A groove between two protein strands poses a double chemical problem: its backbone edges need hydrogen-bond partners, while its greasy floor needs side chains of matching shape. The target here, a PapG chaperone-binding domain-containing protein from Serratia, offered such a site, and the starting 77-residue minibinder laid a strand into it, with two helices alongside.

Target sequence: MPGGAQCVAPEVSQNICDIRKRLIELNHGRLRAEEINGNAATAQLTVVCTMPFTVPVMSADRSGDLYFNGGKQFRSELKINGVDIGTGLVVKTNSAGTPLTLTSTLAGYDGSVGEFQGSKIIIVSLP

Starting binder: PAPFQPLPLMVFVRRHVVPGDGDGPPPGGPRRPDWREEIRRAERAYLAANPDLTPEQREAVRRSFEAFRRELEELES

Predicted structure:
């Protein structure tokens, strides 16, 4: 039986919440220029908590846009369950897992060709 | 005291834009993002957006981002 502090309890996890996959890839594949704007890719992320917590989920920099090429035009617009990750959302969690749908929608195509990539950090926080 | 646990994750977006009917090799680009700088930037941004964290909570943020960095390094190897 765990105490209120760091008292030893056998085989007790120290994480209250966890995310099953901490690196999520959204791959839009090979696209022609006319297929870029509006193209969407999706993936799942799953938040598991030992108790039914309510947690905010949002980008660390409070932006939902991932710009390619160091510019301010060609971008991925990132959303979780249809909500911009810069705005973020509050999620009810549980021990069975709460799946969230992450979507990347391409916008602002600038005529570039080649491979383009970028990353963004999302925080799930308790509280 | 209530638990405090920030959990960072990284979203990586990739795509290929091909010219018309080119049949050349795929364009080469760096395979890996600059994760370390991105993670460092995210930690700073999170702390700036949450100025009311206690010293204990700020340390928890540091530990969570350090653990995340290690996980990504293991995936890269």
């Amino acid at each position: 039986m765990p105490g209120g502090a760091q008292c030893v309890a056998p085989e007790v996890s120290q994480n209250i919440c966890d995310i099953r996959k901490r690196l999520i890839e959204l791959n839009h594949g090979r696209l022609r220029a006319e297929e870029i704007n509006g193209n969407a890719a999706t993936a799942q992320l799953t938040v598991v908590c030992t108790m039914p917590f309510t947690v905010p989920v949002m980008s660390a920099d409070r932006s939902g846009d991932l710009y390619f090429n160091g510019g301010k035009q060609f971008r991925s617009e990132l959303k979780i369950n249809g909500v911009d990750i810069g705005t973020g959302l509050v999620v009810k969690t549980n021990s069975a897992g709460t799946p969230l749908t992450l979507t990347s929608t391409l916008a602002g195509y600038d005529g570039s060709v080649g491979e383009f990539q970028g990353s963004k950090i999302i925080i799930v926080s308790l509280p | 005291p209530a638990p405090f646990q920030p959990l960072p994750l990284m979203v990586f977006v990739r795509r290929h834009v091909v010219p018309g009917d080119g049949d050349g090799p795929p364009p080469g680009g760096p395979r890996r993002p600059d994760w370390r700088e991105e993670i460092r930037r995210a930690e700073r941004a999170y702390l700036a957006a949450n100025p009311d964290l206690t010293p204990e909570q700020r340390e928890a943020v540091r530990r969570s981002f350090e653990a995340f960095r290690r996980e990504l390094e293991e995936l890269e190897s």

All structures and outcomes below came from computational prediction of the interface, not from measurement. Each round edited the reference, the best binder so far, and edits were kept only if they improved on it.

## Round 1: E38S and I39W

E38S with I39W seemed to hurt predicted binding. In the binder's first helix, E38 had rested against target I121, whereas serine hydrogen-bonded to target S119. Tryptophan, like the isoleucine before it, only grazed I121, so its bulk apparently bought little.

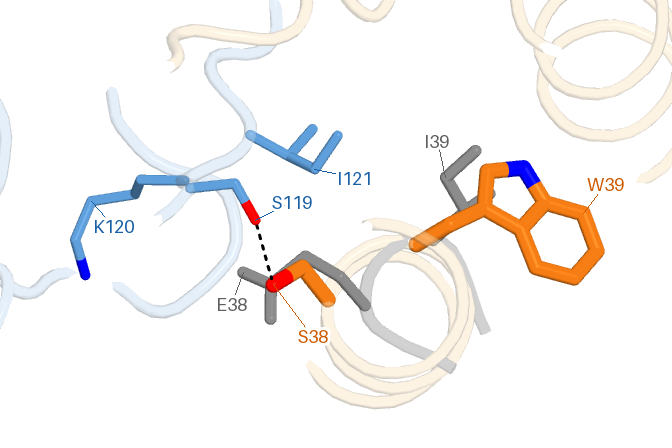
E38S and I39W near target S119, K120 and I121, with old side chains gray, new ones orange and target residues blue. Throughout, dashed lines are the polar contacts of just the one model drawn; the text follows the consensus of the predictions, so the two can differ.

## Round 2: M10Y and H16P

The binder was changed by M10Y and H16P, and predicted binding was impaired. On the strand, tyrosine kept methionine's backbone pairing but traded contact with target I121 for a hydrogen bond to S119. In the following loop, proline, which has no amide hydrogen, lost histidine's backbone bonds to target G29 and L31. Either edit could have been responsible.

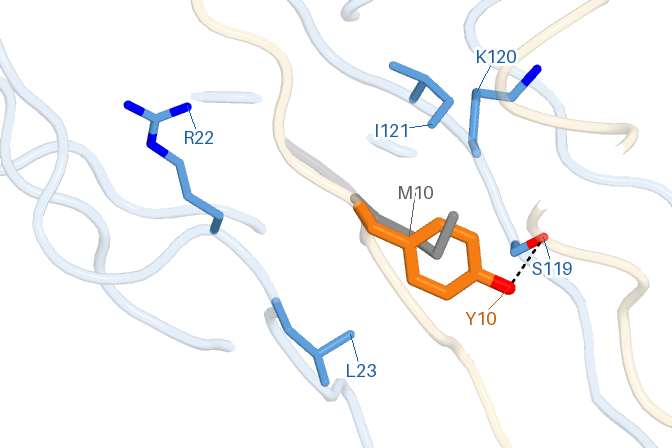
M10Y beside target L23, S119 and I121.

## Round 3: L7W and R31N

Predicted affinity decreased after L7W and R31N. Near the start of the strand, L7 had lain against target C17, D18, I19 and V124. Tryptophan gave up D18 and I19 for N15 and R22, suggesting that the large ring fitted leucine's place poorly. Binder loop position 31 only brushed target Q117 before and after.

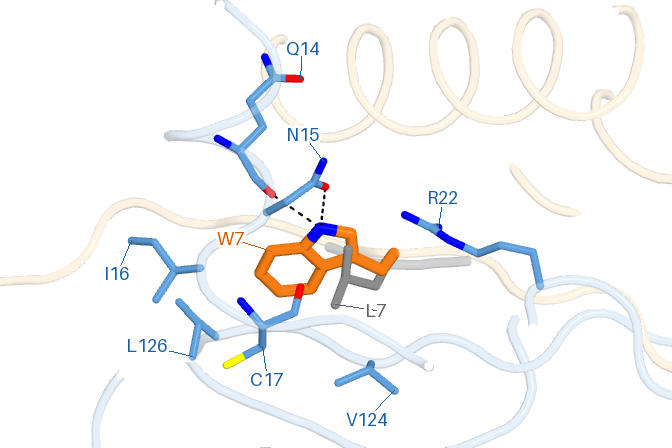
L7W among target N15, C17, R22 and V124.

## Round 4: H16K and E38W

Our model suggested that H16K with E38W hindered recognition of the target. Lysine preserved the loop's backbone bonds but brought a positive charge close to target R30, a plausible source of repulsion. Tryptophan on the helix contacted target G118 and S119 instead of I121.

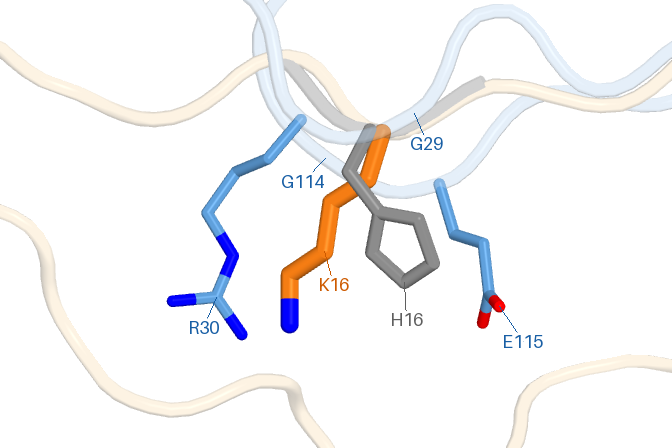
H16K near target G29, R30 and E115.

## Round 5: F4L and P26K

Relative to the reference, F4L with P26K was predicted to bind worse. In the binder's N-terminal loop, leucine settled against target P127, which phenylalanine had only skimmed. Lysine in the long loop lost proline's faint contact with target R30. Binder Q5 also lost hydrogen bonds to the backbone of target I16 and C17.

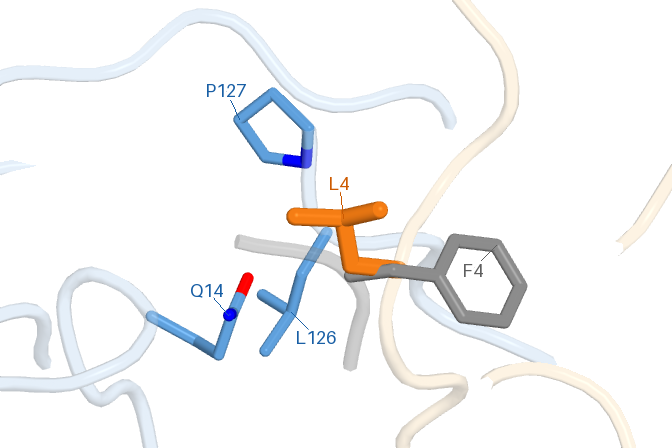
F4L beside target L126 and P127.

## Round 6: F4L and R15H

The predicted effect of F4L with R15H was neutral. Leucine now met target P56 and S125 through P127. Just past the strand, histidine kept arginine's contacts with target F74 and F116 and added H28, F68 and L106. Losses at binder P3 and Q5 may have offset these gains, and the reference stood.

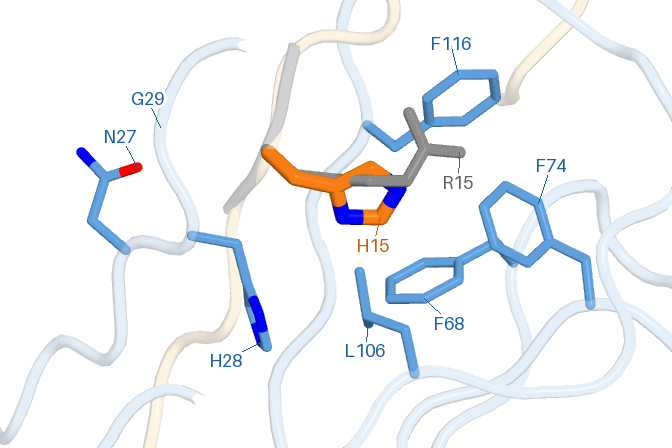
R15H among target H28, F68, F74, L106 and F116.

## Round 7: L9P and H16W

L9P with H16W seemed to hurt predicted binding severely. L9 had nestled among target I19, I24, L45 and I122 while pairing with the I122 backbone. Proline did neither, tryptophan lost the loop's backbone bonds and lay against target N27, and the binder shifted. Losing a hydrophobic anchor along with strand pairing likely contributed.

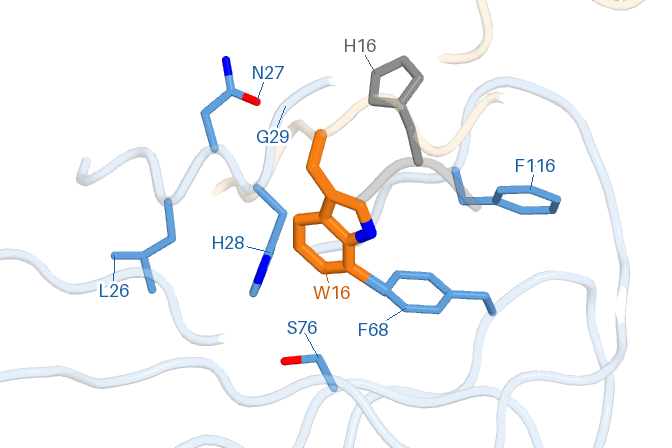
H16W near target L26, N27 and H28, with the old binder laid onto the new pose.

## Round 8: L7F and E38D

The binder received L7F and E38D, and predicted binding suffered. Phenylalanine lost leucine's contact with target I19 and its backbone bond to V124, again suggesting that a ring sat awkwardly here. The shorter aspartate left target I121 and hydrogen-bonded to S119, as serine had.

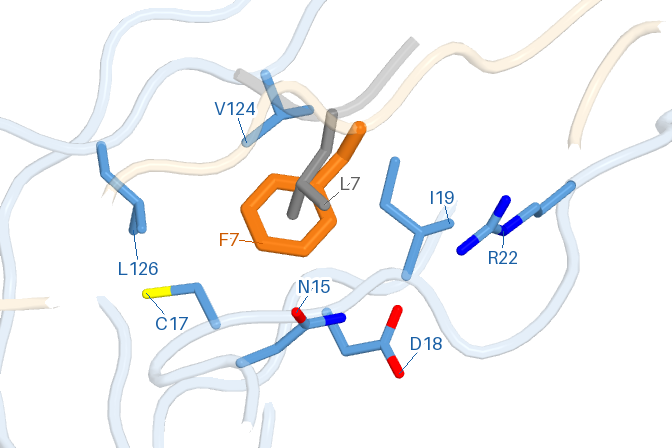
L7F beside target C17, D18, I19 and V124.

## Round 9: L9K and V11Q

Predicted affinity fell sharply after L9K and V11Q. Both original side chains had pointed into the greasy floor, V11 toward target L26, L102 and I122. The strand slipped by two residues: glutamine took over much of L9's pocket, and lysine moved out to target N15 and D18. The cost of burying polar groups probably drove the slip.

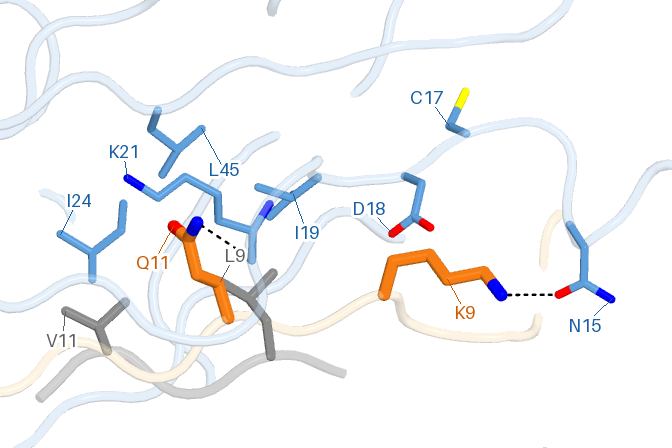
L9K and V11Q near target N15, D18, I19, I24 and L45, with the old binder laid onto the new pose.

## Round 10: F12E and A42T

Our model suggested that F12E with A42T left recognition about the same, so neither was kept. Glutamate lost phenylalanine's side-chain packing and sat near the like charge of target E25, yet retained backbone bonds to I24 and L26. On the helix, threonine touched target I121 as alanine had. New hydrogen bonds from binder R14 and E38 may have compensated.

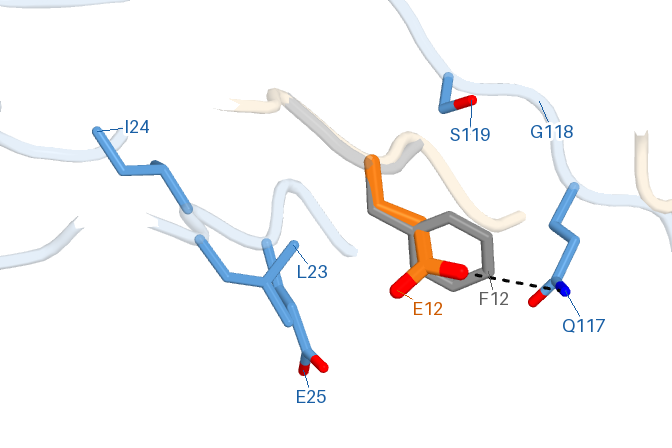
F12E near target I24, E25 and Q117.

## Round 11: M10P and H16P

Compared with the reference, M10P with H16P was predicted to bind far worse. Proline at position 10 lost the backbone bond to target R22 and the packing against L23 and S119. Proline at 16 again gave up its backbone bonds. The larger loss than in round 2, which shared H16P, suggested that position 10 tolerated proline worse than tyrosine.

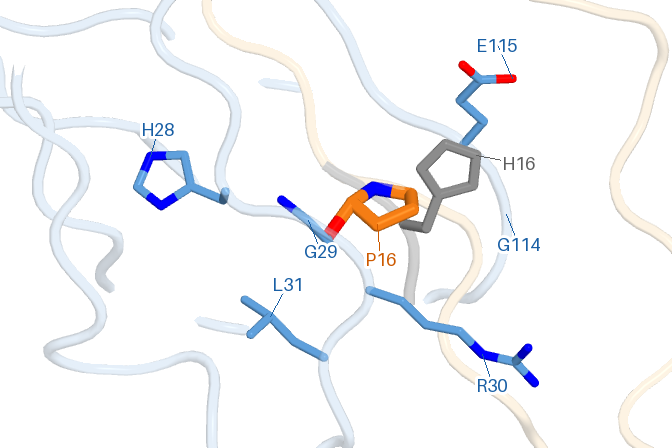
H16P near target G29, R30 and L31.

## Round 12: H16P and A49N

The predicted effect of H16P with A49N was positive, and this design became the reference. Where alanine on the first helix had merely touched target R62, asparagine's amide reached the backbone of A60, and its own backbone bonded to R62. Proline again lacked histidine's backbone bonds, touching only target G29. The new helix bonds were a plausible explanation, but neither edit was tested alone.

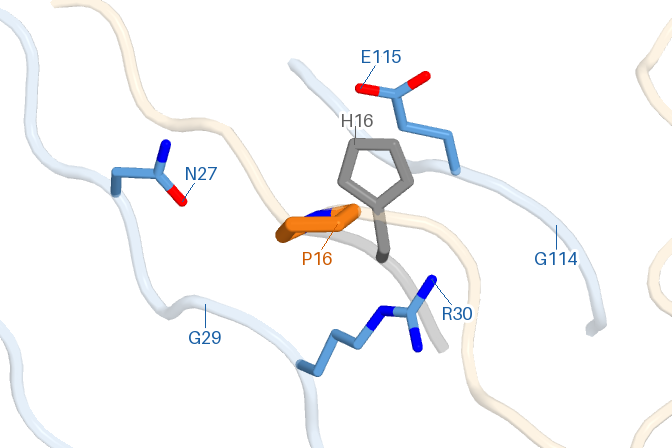
H16P near target N27, G29 and R30.

## Round 13: V13P and R15I

V13P with R15I seemed to help predicted binding, and both were carried into a new reference. Late in the strand, proline kept valine's backbone bond to target G118 and its contacts with L66 and S76, exchanging L26 and F68 for L78 and S104. Isoleucine gave up arginine's hydrogen bond to target G114 but added H28, L31, F74 and L106 to its F116 contact. This largely hydrophobic patch plausibly suited an aliphatic side chain, though the two contributions could not be separated.

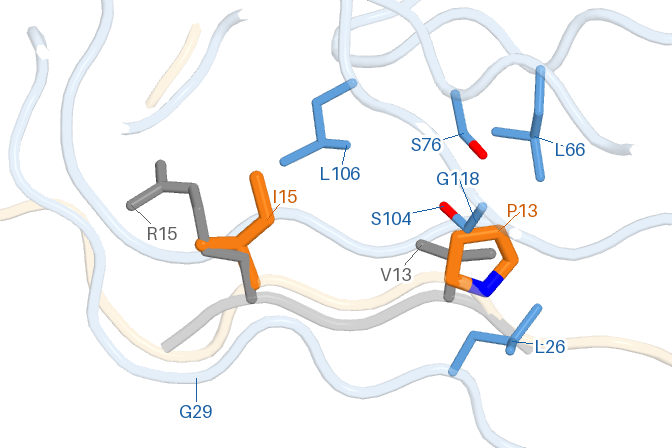
V13P and R15I among target L66, S76, S104, L106 and G118.

## Round 14: Q5D and M10H

The binder was altered by Q5D and M10H, and predicted binding was badly impaired. Q5, just before the strand, had hydrogen-bonded to target N15 and paired with the L126 backbone, and aspartate lost both bonds. Histidine kept methionine's contacts and added a bond to target S119, so the more visible damage lay at position 5.

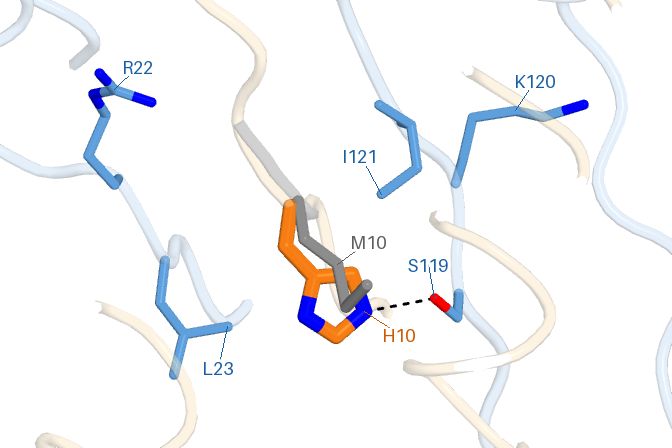
M10H beside target L23, S119 and I121.

## Round 15: V11W and R14L

Predicted affinity dropped steeply after V11W and R14L. Tryptophan, probably too large for valine's pocket, left target L78, L102 and I122 and touched only S119. At the strand's end, leucine lost arginine's salt bridges to target E25 and E115, along with its backbone pairing. The whole binder moved.

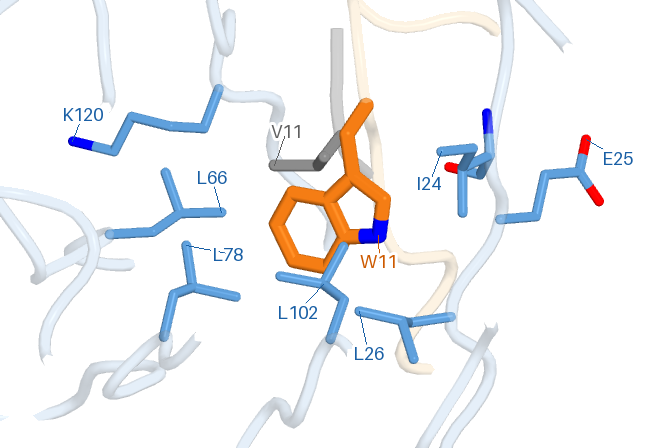
V11W near target L78, L102 and K120.

## Round 16: Q5M and L72D

Our model suggested that Q5M with L72D weakened recognition. Methionine retained backbone pairing with target L126 but lost the hydrogen bond to N15. On the second helix, aspartate all but lost leucine's contact with target L23, a greasy partner ill suited to a charge.

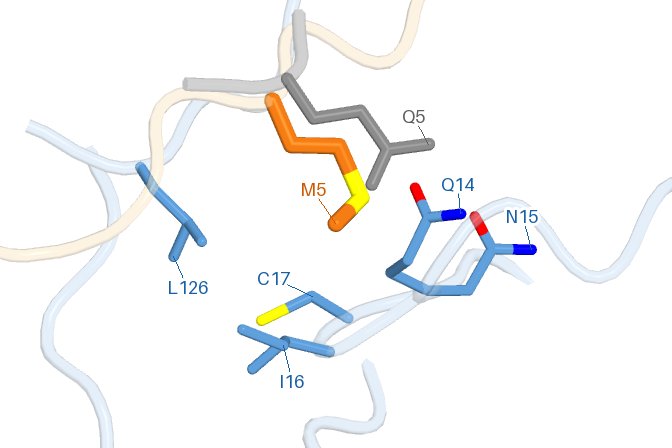
Q5M beside target N15, I16 and L126.

## What the predictions favored

The best design came from round 13 and carried V13P, R15I, H16P and A49N. It was predicted to bind better than the start, with a confidently modelled interface.

Final binder: PAPFQPLPLMVFPRIPVVPGDGDGPPPGGPRRPDWREEIRRAERAYLANNPDLTPEQREAVRRSFEAFRRELEELES

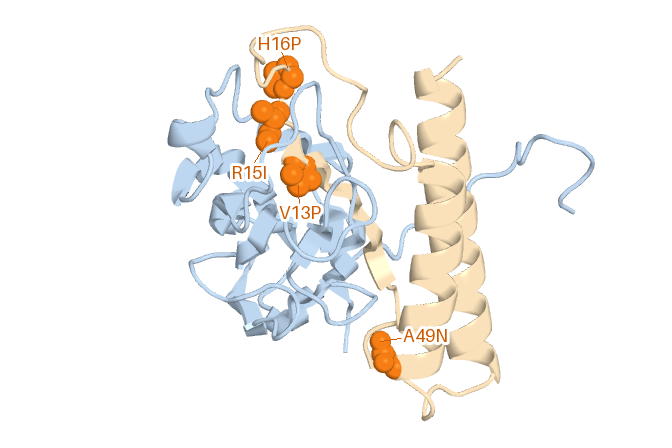
The final complex, with the target pale blue, the binder pale orange and the changed side chains as orange spheres.

The predictions favored a strand paired along both edges of the groove, with aliphatic side chains at binder positions 7, 9 and 11 against the floor. They favored glutamine at 5 reaching target N15, methionine at 10, and arginine at 14 between target E25 and E115. Gains came with proline at 13 plus isoleucine at 15, and with proline at 16 plus a hydrogen-bonding asparagine at 49.

Because edits came in pairs, the warnings remained inferences. The predictions disfavored large rings at 7 and 11, polar groups at 9 and 11, a positive charge near target R30, and a negative one against target L23. Proline depended on its place: it was accommodated at 13, where the backbone bond survived, but accompanied large losses at 9 and 10, where it interrupted the strand pairing.